Reading the binding face of a YjcQ family protein

One acidic residue stands out on this binding site: a lone glutamate on a surface otherwise rich in lysine and arginine. Around it lie a few greasy side chains, chiefly leucine, valine and methionine. A binder here has to satisfy three things at once: positive charge, one isolated negative charge, and oily patches between them.

The target is a YjcQ family protein from Priestia, and the binder is a nanobody. Every structure and every outcome below was computed by a prediction model, and none was measured at the bench.

Target sequence: MNREKIRYSILKEIDNGNRPLHTEYEITQNEFCDIIQNFIDEGLLANAKVERMGSNKRVALIKGSRVTTEGKEYLSKNTAWSKAYSLAKEIRDWVK

Starting nanobody: QVQLQESGGGLVQPGGSLRLSCAASGTWDYEGIYGWYRQAPGKERELVASIYGYDNTDYAESVEGRFTISRDNVKNTLYLQMNSLKPEDTAMYYCRDLDGDSWGQGTQVTVSS

Backbone model:
């Protein structure tokens, strides 16, 4: 499945108060952390951070984070995915 | 809020093993992310092992293959099994609830011949 669908799904899970795992999307932890860092840099996600582990690994700290107004606008502009996500089974099944 | 207490540190010869424990009291997040940091004198604290949920683990390259993080949700305890210890592993070791930003007081590990 494509990266934009994975991006949408991760941000939507966070907006719902869940903690998405990189294994649920069959992506690497570094790819997951890249996505979280991009959300932070784009102003879509607040009160999250990505912390370094060793020289080339990272951990995303997203408990207590919140989706910003800009993040909610991002979610709404993908209206087909928003409606399908709201009506379908959990996001993990949807992206596979 | 969780309270964290480390134990199991000590003096060990190179190549030896230690098992660190981190007992939690108060609120334990069964789906939380916990980790072990270490701080050698004059250096910054570094995250060396993390665990999310029961079995989603990761390690810094410097300890991968030698250290194993685990948790026991019945005892609300986090563990670090340290094998093949080297003098470079000498540090104060801290457990942490990474999402809740709670730290233990630390336990000293010294690896010296």
């Amino acid at each position: 499945m494509n990266r934009e669908k994975i991006r949408y799904s991760i941000l939507k899970e966070i907006d719902n108060g869940n903690r998405p795992l990189h294994t649920e999307y069959e992506i690497t932890q570094n790819e997951f952390c890249d996505i979280i860092q991009n959300f932070i840099d784009e102003g879509l996600l607040a009160n999250a951070k990505v912390e370094r582990m060793g020289s080339n690994k990272r951990v995303a700290l997203i408990k207590g984070s919140r989706v910003t107004t800009e993040g909610k606008e991002y979610l709404s502009k993908n209206t087909a995915w928003s409606k399908a996500y709201s009506l379908a089974k959990e996001i993990r099944d949807w992206v596979k | 809020q969780v309270q964290l207490q480390e134990s199991g540190g000590g003096l060990v010869q190179p190549g030896g093993s230690l098992r660190l424990s981190c007992a939690a009291s108060g609120t334990w997040d069964y789906e939380g992310i916990y980790g072990w940091y270490r701080q050698a004198p004059g250096k910054e604290r570094e995250l060396v092992a993390s665990i999310y949920g029961y079995d989603n683990t990761d390690y810094a390259e410097s300890v991968e293959g030698r250290f194993t993080i685990s948790r026991d949700n019945v005892k609300n305890t986090l563990y670090l099994q340290m094998n093949s210890l080297k003098p470079e592993d000498t540090a104060m070791y801290y457990c942490r609830d990474l999402d809740g930003d709670s730290w233990g007081q630390g336990t000293q590990v010294t690896v010296s011949s």

Residues are numbered sequentially along each chain as shown, not by an antibody scheme. The lone acid is the target's Glu51. In the starting model, the binder's Arg96, in CDR3, formed a salt bridge with it, and framework Tyr37 hydrogen-bonded to it. The binder's acids faced the target's lysines: Asp29 (CDR1) paired with Lys63, while Asp58 (CDR2) and Glu64 (framework) paired with Lys57. Tyr52 in CDR2 packed against the target's Arg19 and Leu21, and Leu98 in CDR3 covered Leu61. Each variant below was compared with the baseline, the best design so far.

The first variant was D29Y + I33D, both in CDR1. Asp29 held the salt bridge with the target's Lys63, and Ile33 lightly touched Arg19 and Val59. After the two swaps, the binder was predicted to show parity in affinity with the baseline, which stayed as it was. Tyr29 found no lasting partner, while Asp33 sat lightly against Arg19 and Lys63. The salt bridge from the binder's Asp58 to Lys57 also disappeared, and Asn56 now packed on Leu21. Perhaps the new acid near two basic residues offset some of the charge pairing lost elsewhere.

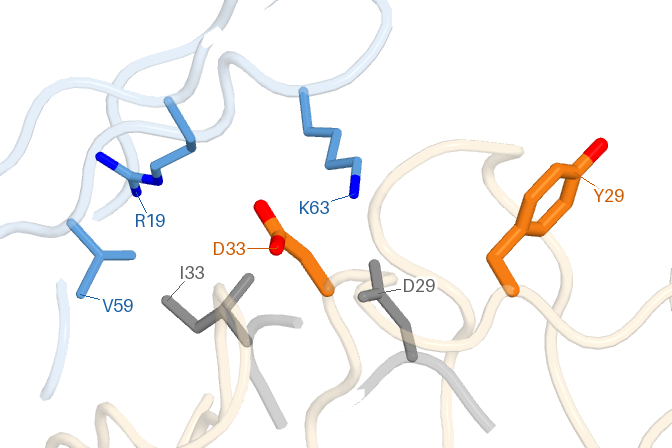
Close-up of D29Y + I33D, with the old side chains in gray, the new ones in orange and the target's Arg19, Val59 and Lys63 in blue. These views use one predicted model apiece and draw its polar contacts as dashes; the text counts only contacts that most of the models share.

Next came D58Q + R96Y. Asp58 packed on the target's Met53 and Lys57 and formed a salt bridge with Lys57, while Arg96 paired with Glu51. Predicted effect of D58Q + R96Y: unfavorable for binding. The baseline was kept. The model did not place this variant reliably, so its contacts cannot be read. Both swaps replaced a charged side chain with a neutral one, so lost charge pairing is a reasonable suspicion, though the share of each is unknown.

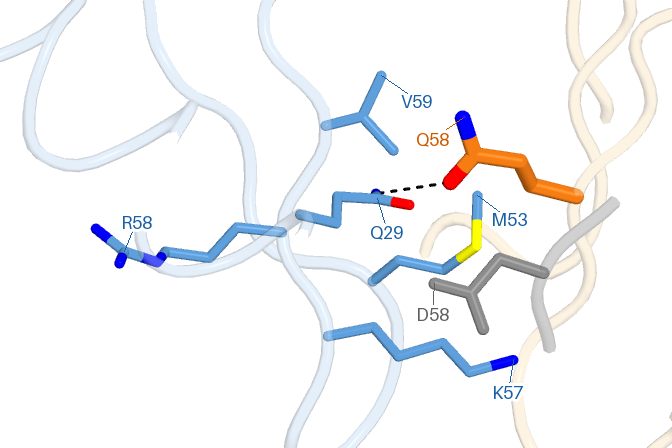
Close-up of D58Q, with the target's Gln29, Met53, Lys57, Arg58 and Val59.

D58E + D99I returned to the same CDR2 position and added one in CDR3. Asp58 had its contacts with Met53 and Lys57, and Asp99 lay against the target's Lys63. The predicted binding outcome, with the baseline as the point of comparison, was a loss, and neither swap was kept. Again the model gave no dependable placement. Glutamate preserves the negative charge at 58, whereas isoleucine removes it at 99, beside a lysine; that may have hurt, but the pair cannot be split.

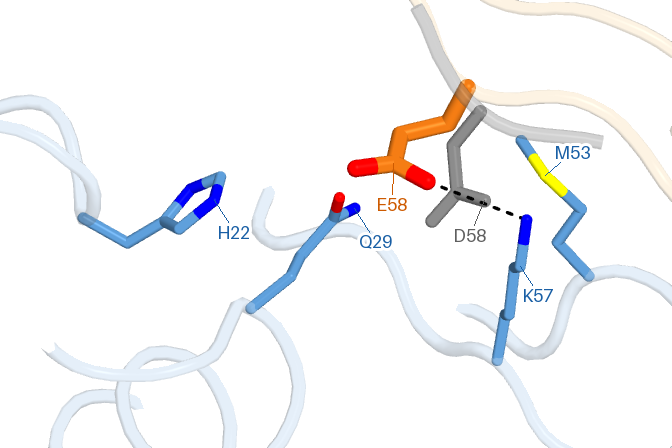
Close-up of D58E, with the target's His22, Gln29, Met53 and Lys57.

N56I + D58S changed two nearby CDR2 residues. Asn56 only grazed the target's Leu21 and Thr23, and Asp58 still held Met53 and Lys57. The N56I + D58S variant was predicted to bind more strongly than the baseline, and it became the new one. Ile56 packed on Leu21, a like-with-like greasy contact that probably helped. Ser58 gave up the salt bridge with Lys57 but kept its packing on Met53 and hydrogen-bonded to Gln29. Which swap mattered more is not known.

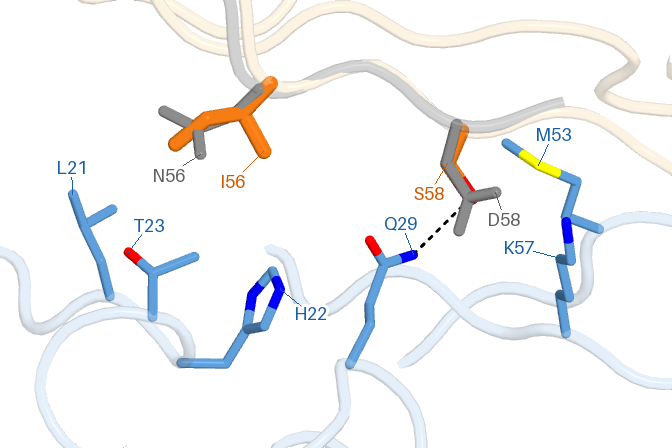
Close-up of N56I + D58S, with the target's Leu21, His22, Thr23, Gln29, Met53 and Lys57.

With Ser58 in place, S58N + Y59L was tried. Ser58 bonded to Gln29 and packed on Met53, while Tyr59, beside it, reached Lys57 through a hydrogen bond from its own backbone. In the model, S58N + Y59L made the binder less sticky toward the target, so the baseline did not move. No trustworthy pose came with the prediction, and the contacts therefore cannot say why. Asparagine is bulkier than serine, which may have disturbed a snug spot.

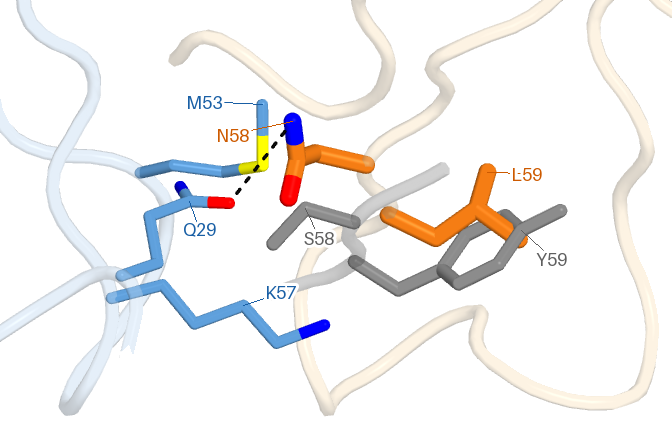
Close-up of S58N + Y59L, with the target's Gln29, Met53 and Lys57.

E31D + L98I paired two conservative-looking swaps. Glu31 in CDR1 brushed the target's Arg19, and Leu98 in CDR3 packed on Leu61. After E31D + L98I, the binder was predicted to show a large loss in affinity relative to the baseline, which was retained. The placement was too uncertain to interpret. Charge survived at 31 and greasiness at 98, so the size of the drop is left unexplained; side-chain shape is one possibility.

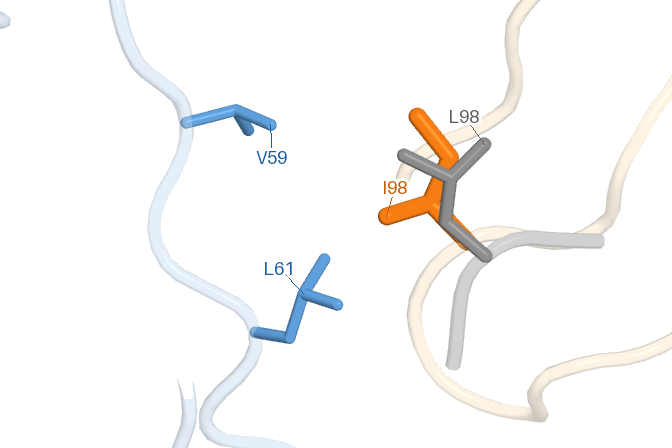
Close-up of L98I, with the target's Val59 and Leu61.

G32A + I33L made two small changes in CDR1. Gly32 lightly touched the target's Arg19, and Ile33 packed on Leu61. Predicted effect of G32A + I33L: favorable for binding. Both swaps were carried forward. Ala32 had no steady partner, and Leu33 spread light contacts over Arg19, Val59, Ala60 and Leu61. The binder's Arg96 also no longer sat close to the like-charged Lys49. These are modest shifts, and they do not clearly account for the gain.

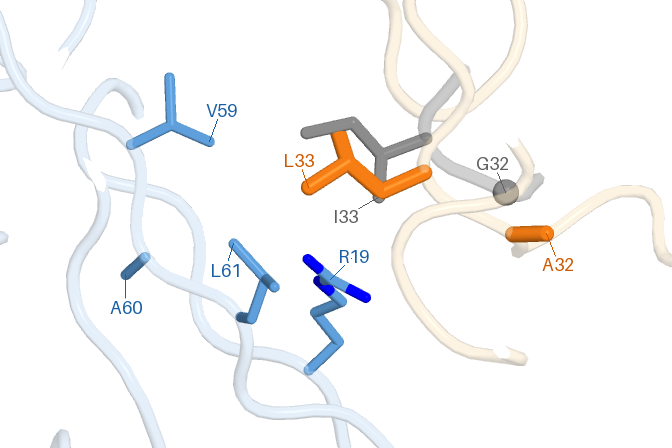
Close-up of G32A + I33L, with the target's Arg19, Val59, Ala60 and Leu61.

L33P + D99E followed. Leu33 had those light, spread-out contacts, and Asp99 by now formed a salt bridge with the target's Arg19 as well as packing on Lys63. The predicted binding outcome, measured against the baseline, was a loss, and the variant was dropped. Pro33 made no steady contact. Glu99 packed on Leu61 and Lys63, and its side chain hydrogen-bonded to the backbone of Ile62 and Lys63, but its pairing with Arg19 was gone. The binder's Tyr37 now packed on Glu51, yet Arg96 lost its salt bridge there. Fewer charge pairs probably weighed against the design.

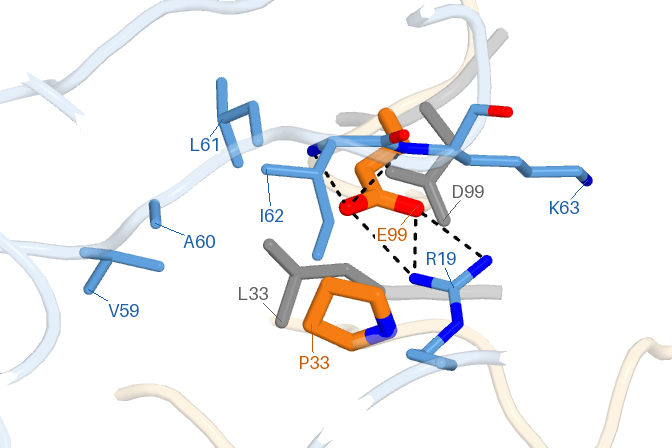
Close-up of L33P + D99E, with the target's Arg19, Val59, Ala60, Leu61, Ile62 and Lys63.

Y52T + R96D altered CDR2 and CDR3 together. Tyr52 packed on the target's Arg19 and Leu21, and Arg96 held Glu51. The Y52T + R96D variant was predicted to bind far more weakly than the baseline, which remained in place. Neither new side chain kept a steady contact. Tyr54 moved onto Leu21 and Glu61 onto Asn56, evidently without making up the difference. Putting an aspartate where an arginine had paired with the target's Glu51 likely swapped attraction for repulsion.

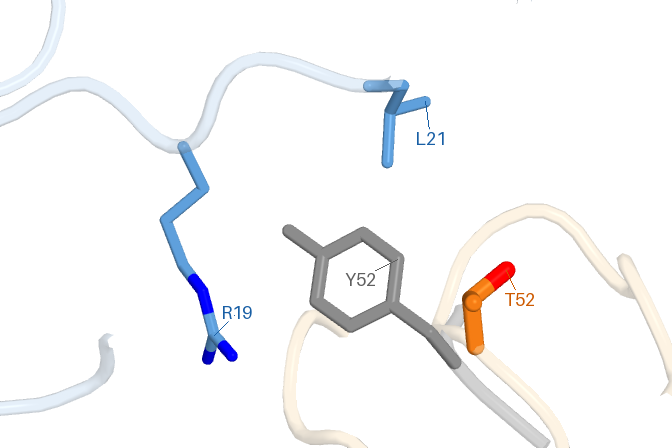
Close-up of Y52T, with the target's Arg19 and Leu21.

Y52F + L98S removed only a hydroxyl at 52, but traded a greasy side chain for a small polar one at 98. Tyr52 packed on Arg19 and Leu21, and Leu98 on Leu61. In the model, this pair left the binder less sticky toward the target, and the baseline held. Phe52 kept both contacts and Ser98 still touched Leu61. Asp97 gained a salt bridge with Lys63, but Arg96 lost Glu51 and Asp99 lost Arg19. Serine is probably a poor match for an oily leucine, though the swaps were not tested apart.

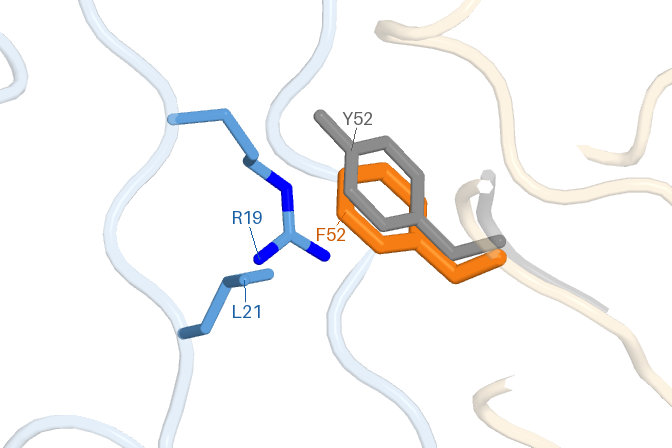
Close-up of Y52F, with the target's Arg19 and Leu21.

L33Y + S58D put an aromatic ring in CDR1 and restored the original aspartate in CDR2. Leu33 lightly touched Arg19, Val59, Ala60 and Leu61; Ser58 had its bond to Gln29 and its packing on Met53. After L33Y + S58D, the binder was predicted to show a loss in affinity relative to the baseline, so neither swap was adopted. Tyr33 packed on Arg19 alone. Asp58 regained the salt bridge with Lys57 and kept Met53, but gave up Gln29, while Asp99 lost its pairing with Arg19. The regained charge pair evidently did not pay for the other changes.

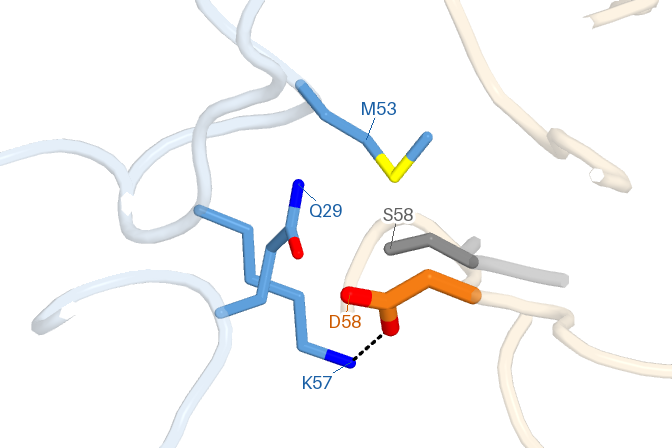
Close-up of S58D, with the target's Gln29, Met53 and Lys57.

Y52D + G100L came next. Tyr52 still packed on Arg19 and Leu21, and Gly100, in CDR3, had no steady target contact. Predicted effect of Y52D + G100L: unfavorable for binding. The baseline was unchanged. Asp52 merely skimmed Arg19 and Leu21, Leu100 touched nothing steadily, and Tyr54 picked up packing on Leu21. A small charged side chain is likely a weak substitute for a large ring against a leucine, even with an arginine nearby.

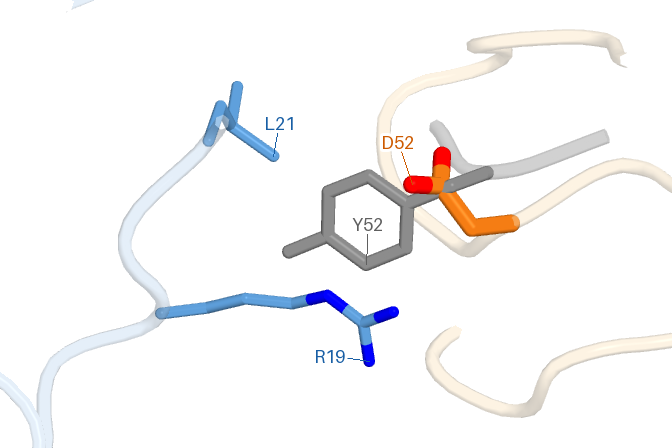
Close-up of Y52D, with the target's Arg19 and Leu21.

Y52I + L98M exchanged one greasy or aromatic side chain for another at each position. Tyr52 covered Arg19 and Leu21, and Leu98 covered Leu61. The predicted binding outcome, with the baseline as comparison, was a gain, and this variant became the baseline. Ile52 packed on Leu21 but no longer on Arg19, and Met98 kept Leu61. Arg96 again sat near the like-charged Lys49, a possible cost. Both new side chains suit leucine neighbors, which fits the result without showing which one drove it.

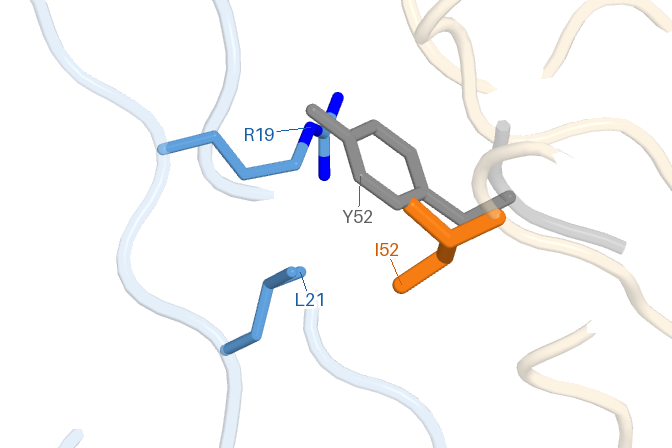
Close-up of Y52I, with the target's Arg19 and Leu21.

I52L + S58N tested two close relatives in CDR2. Ile52 packed on the target's Leu21, and Ser58 bonded to Gln29 while packing on Met53. The I52L + S58N variant was predicted to bind more weakly than the baseline, and was set aside. Leu52 packed on Arg19 instead of Leu21, and Asn58 kept Met53 but lost the bond to Gln29. Losing a greasy contact and a polar one together is a plausible reason.

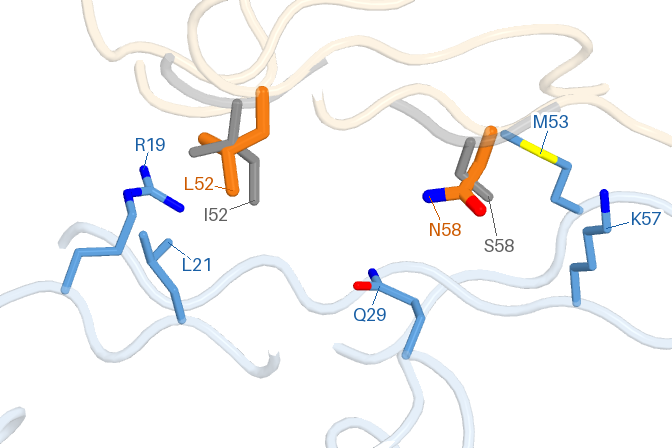
Close-up of I52L + S58N, with the target's Arg19, Leu21, Gln29, Met53 and Lys57.

I52D + G100E introduced two acids. Ile52 packed on Leu21, and Gly100 again had no steady partner. In the model, I52D + G100E made the binder much less sticky toward the target, and the baseline stood. Neither acid found a steady contact. Tyr54 gained packing on Leu21, while Leu33 lost its packing on Val59. A charged side chain probably cannot replace isoleucine against Leu21.

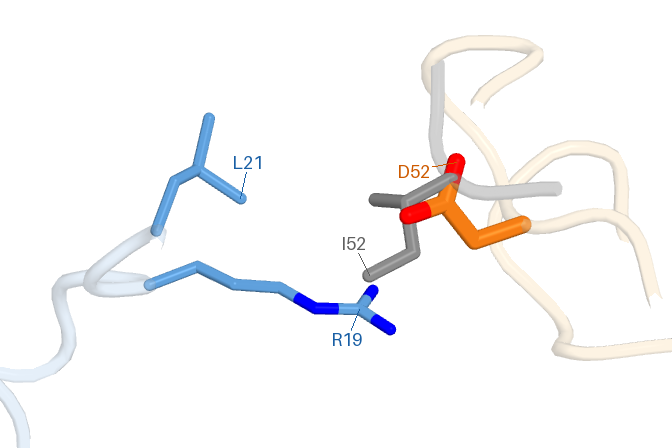
Close-up of I52D, with the target's Arg19 and Leu21.

L33Y + D99S revisited tyrosine in CDR1. In the current baseline, Leu33 packed firmly on Val59 and Leu61, and Asp99 paired with Arg19 and lay against Lys63. After L33Y + D99S, the binder was predicted to show a large loss in affinity relative to the baseline, which was kept. Tyr33 held only Leu61, and Ser99 only Lys63. Glu31 formed a new salt bridge with Arg19, but Ile52 came away from Leu21. Serine has no charge to offer Arg19, a likely part of the cost.

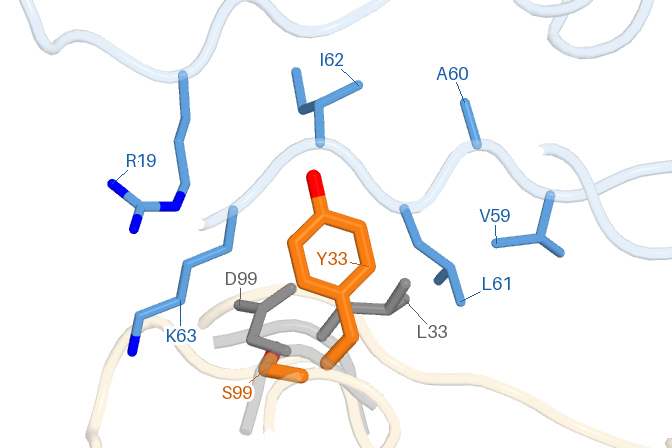
Close-up of L33Y + D99S, with the target's Arg19, Val59, Ala60, Leu61, Ile62 and Lys63.

L33K + S58E placed a base in CDR1 and an acid in CDR2. Leu33 packed on Val59 and Leu61, and Ser58 served Gln29 and Met53. Predicted effect of L33K + S58E: strongly unfavorable for binding. Neither swap went forward. Lys33 hydrogen-bonded through its side chain to the backbone of Ala60 but lost its greasy packing. Glu58 packed on Gln29 and Met53 and paired with Lys57, and Ile52 packed on Arg19. A charged lysine is probably ill suited to the oily patch that Leu33 had covered.

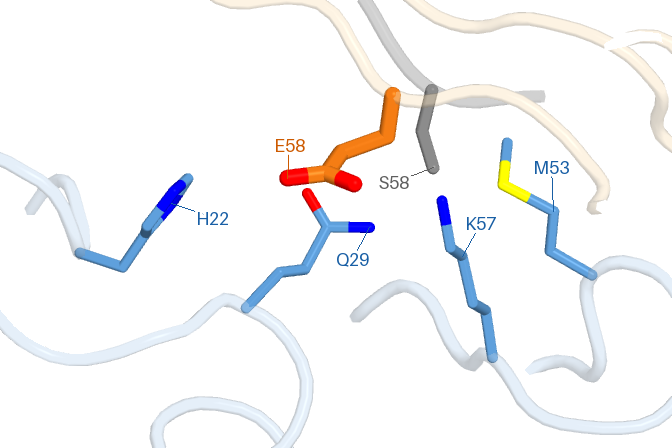
Close-up of S58E, with the target's His22, Gln29, Met53 and Lys57.

L33R + D99N tried the other common base at 33 and a neutral stand-in for aspartate at 99. The old residues packed on Val59 and Leu61, and held Arg19 and Lys63, respectively. The predicted binding outcome, set against the baseline, was a loss, and the baseline persisted. Arg33 kept Val59 and hydrogen-bonded through its side chain to the backbone of Ala60, but lost Leu61. Asn99 packed on Lys63 without the salt bridge to Arg19. Asp29 added packing on Lys63, and Leu47 lost Val59. The missing negative charge at 99 is a plausible contributor.

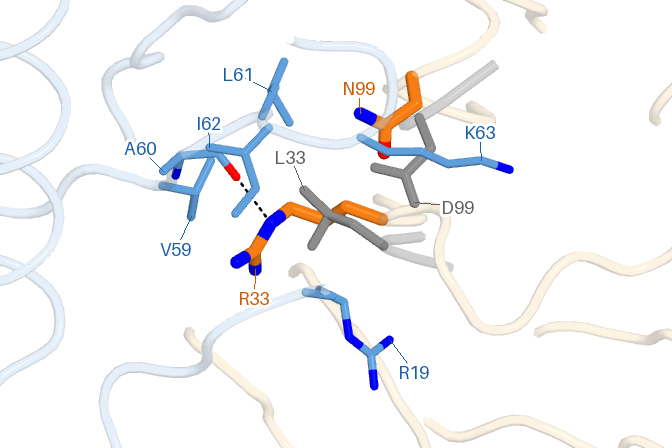
Close-up of L33R + D99N, with the target's Arg19, Val59, Ala60, Leu61, Ile62 and Lys63.

L33A + Y59H trimmed the CDR1 side chain and changed the aromatic residue after Ser58. Leu33 packed on Val59 and Leu61, and Tyr59 made its backbone hydrogen bond to Lys57. The L33A + Y59H variant was predicted to bind more weakly than the baseline, which was left unaltered. Ala33 only brushed Arg19 and Leu61, while His59 kept the backbone bond. Asp29 gained packing on Lys63, but Leu47 lost Val59, Ile56 lost Leu21, and Ile52 shifted from Leu21 to Arg19. Alanine is probably too small to cover the patch that leucine did.

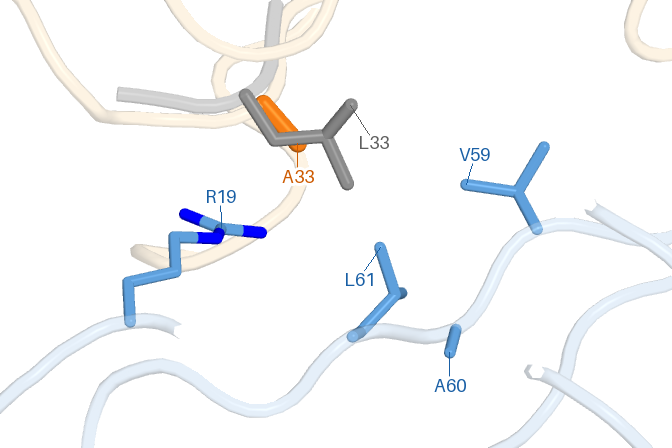
Close-up of L33A, with the target's Arg19, Val59, Ala60 and Leu61.

The best design overall was therefore the Y52I + L98M variant, which also carried N56I, D58S, G32A and I33L. Its predicted improvement over the starting nanobody was large, and the model was moderately confident in its interface.

Final nanobody: QVQLQESGGGLVQPGGSLRLSCAASGTWDYEALYGWYRQAPGKERELVASIIGYDITSYAESVEGRFTISRDNVKNTLYLQMNSLKPEDTAMYYCRDMDGDSWGQGTQVTVSS

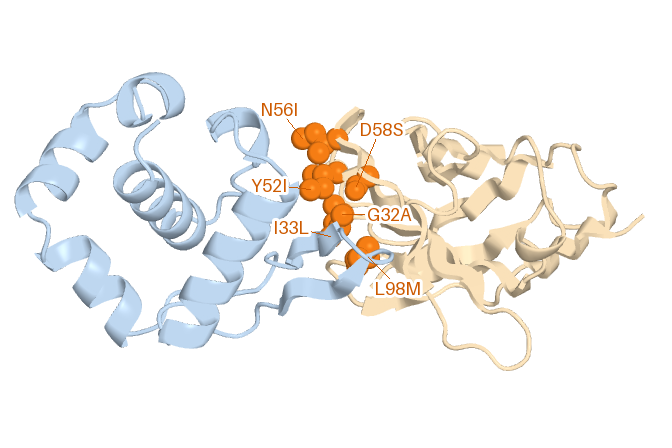
The whole final complex, with the target in pale blue, the binder in pale orange, and the side chains that differ from the start as orange spheres.

What does this target want from a binder? Every variant changed two residues at once, so these lessons are leanings, not proofs. The predictions favor greasy, mid-sized side chains over the target's oily patches: isoleucine at 52 and 56 against Leu21, leucine at 33 against Val59 and Leu61, and methionine at 98 against Leu61. Proline, tyrosine, lysine, arginine and alanine at 33 all appeared in losing pairs, although aspartate there, tried in the starting design, came out even. At 52, threonine, phenylalanine, aspartate and leucine all came in losing pairs. Greasiness alone is not enough, since isoleucine at 98 accompanied a large loss.

Charge needs equal care. The predictions favor keeping Arg96 opposite Glu51, because both replacements tried came with losses, and keeping Asp99 near Arg19 and Lys63, where isoleucine, glutamate, serine and asparagine all did. Position 58 seems to favor small, polar serine, which reaches Gln29 and Met53; asparagine, aspartate and glutamate fared worse in its place, even when the acids paired with Lys57. Asp29, Glu64 and the backbone of Tyr59 also hold basic residues in the final model, though their own worth was never isolated. What the predictions advise against is acid at 52, lost charge at 96 or 99, and bulk at 58 in place of serine.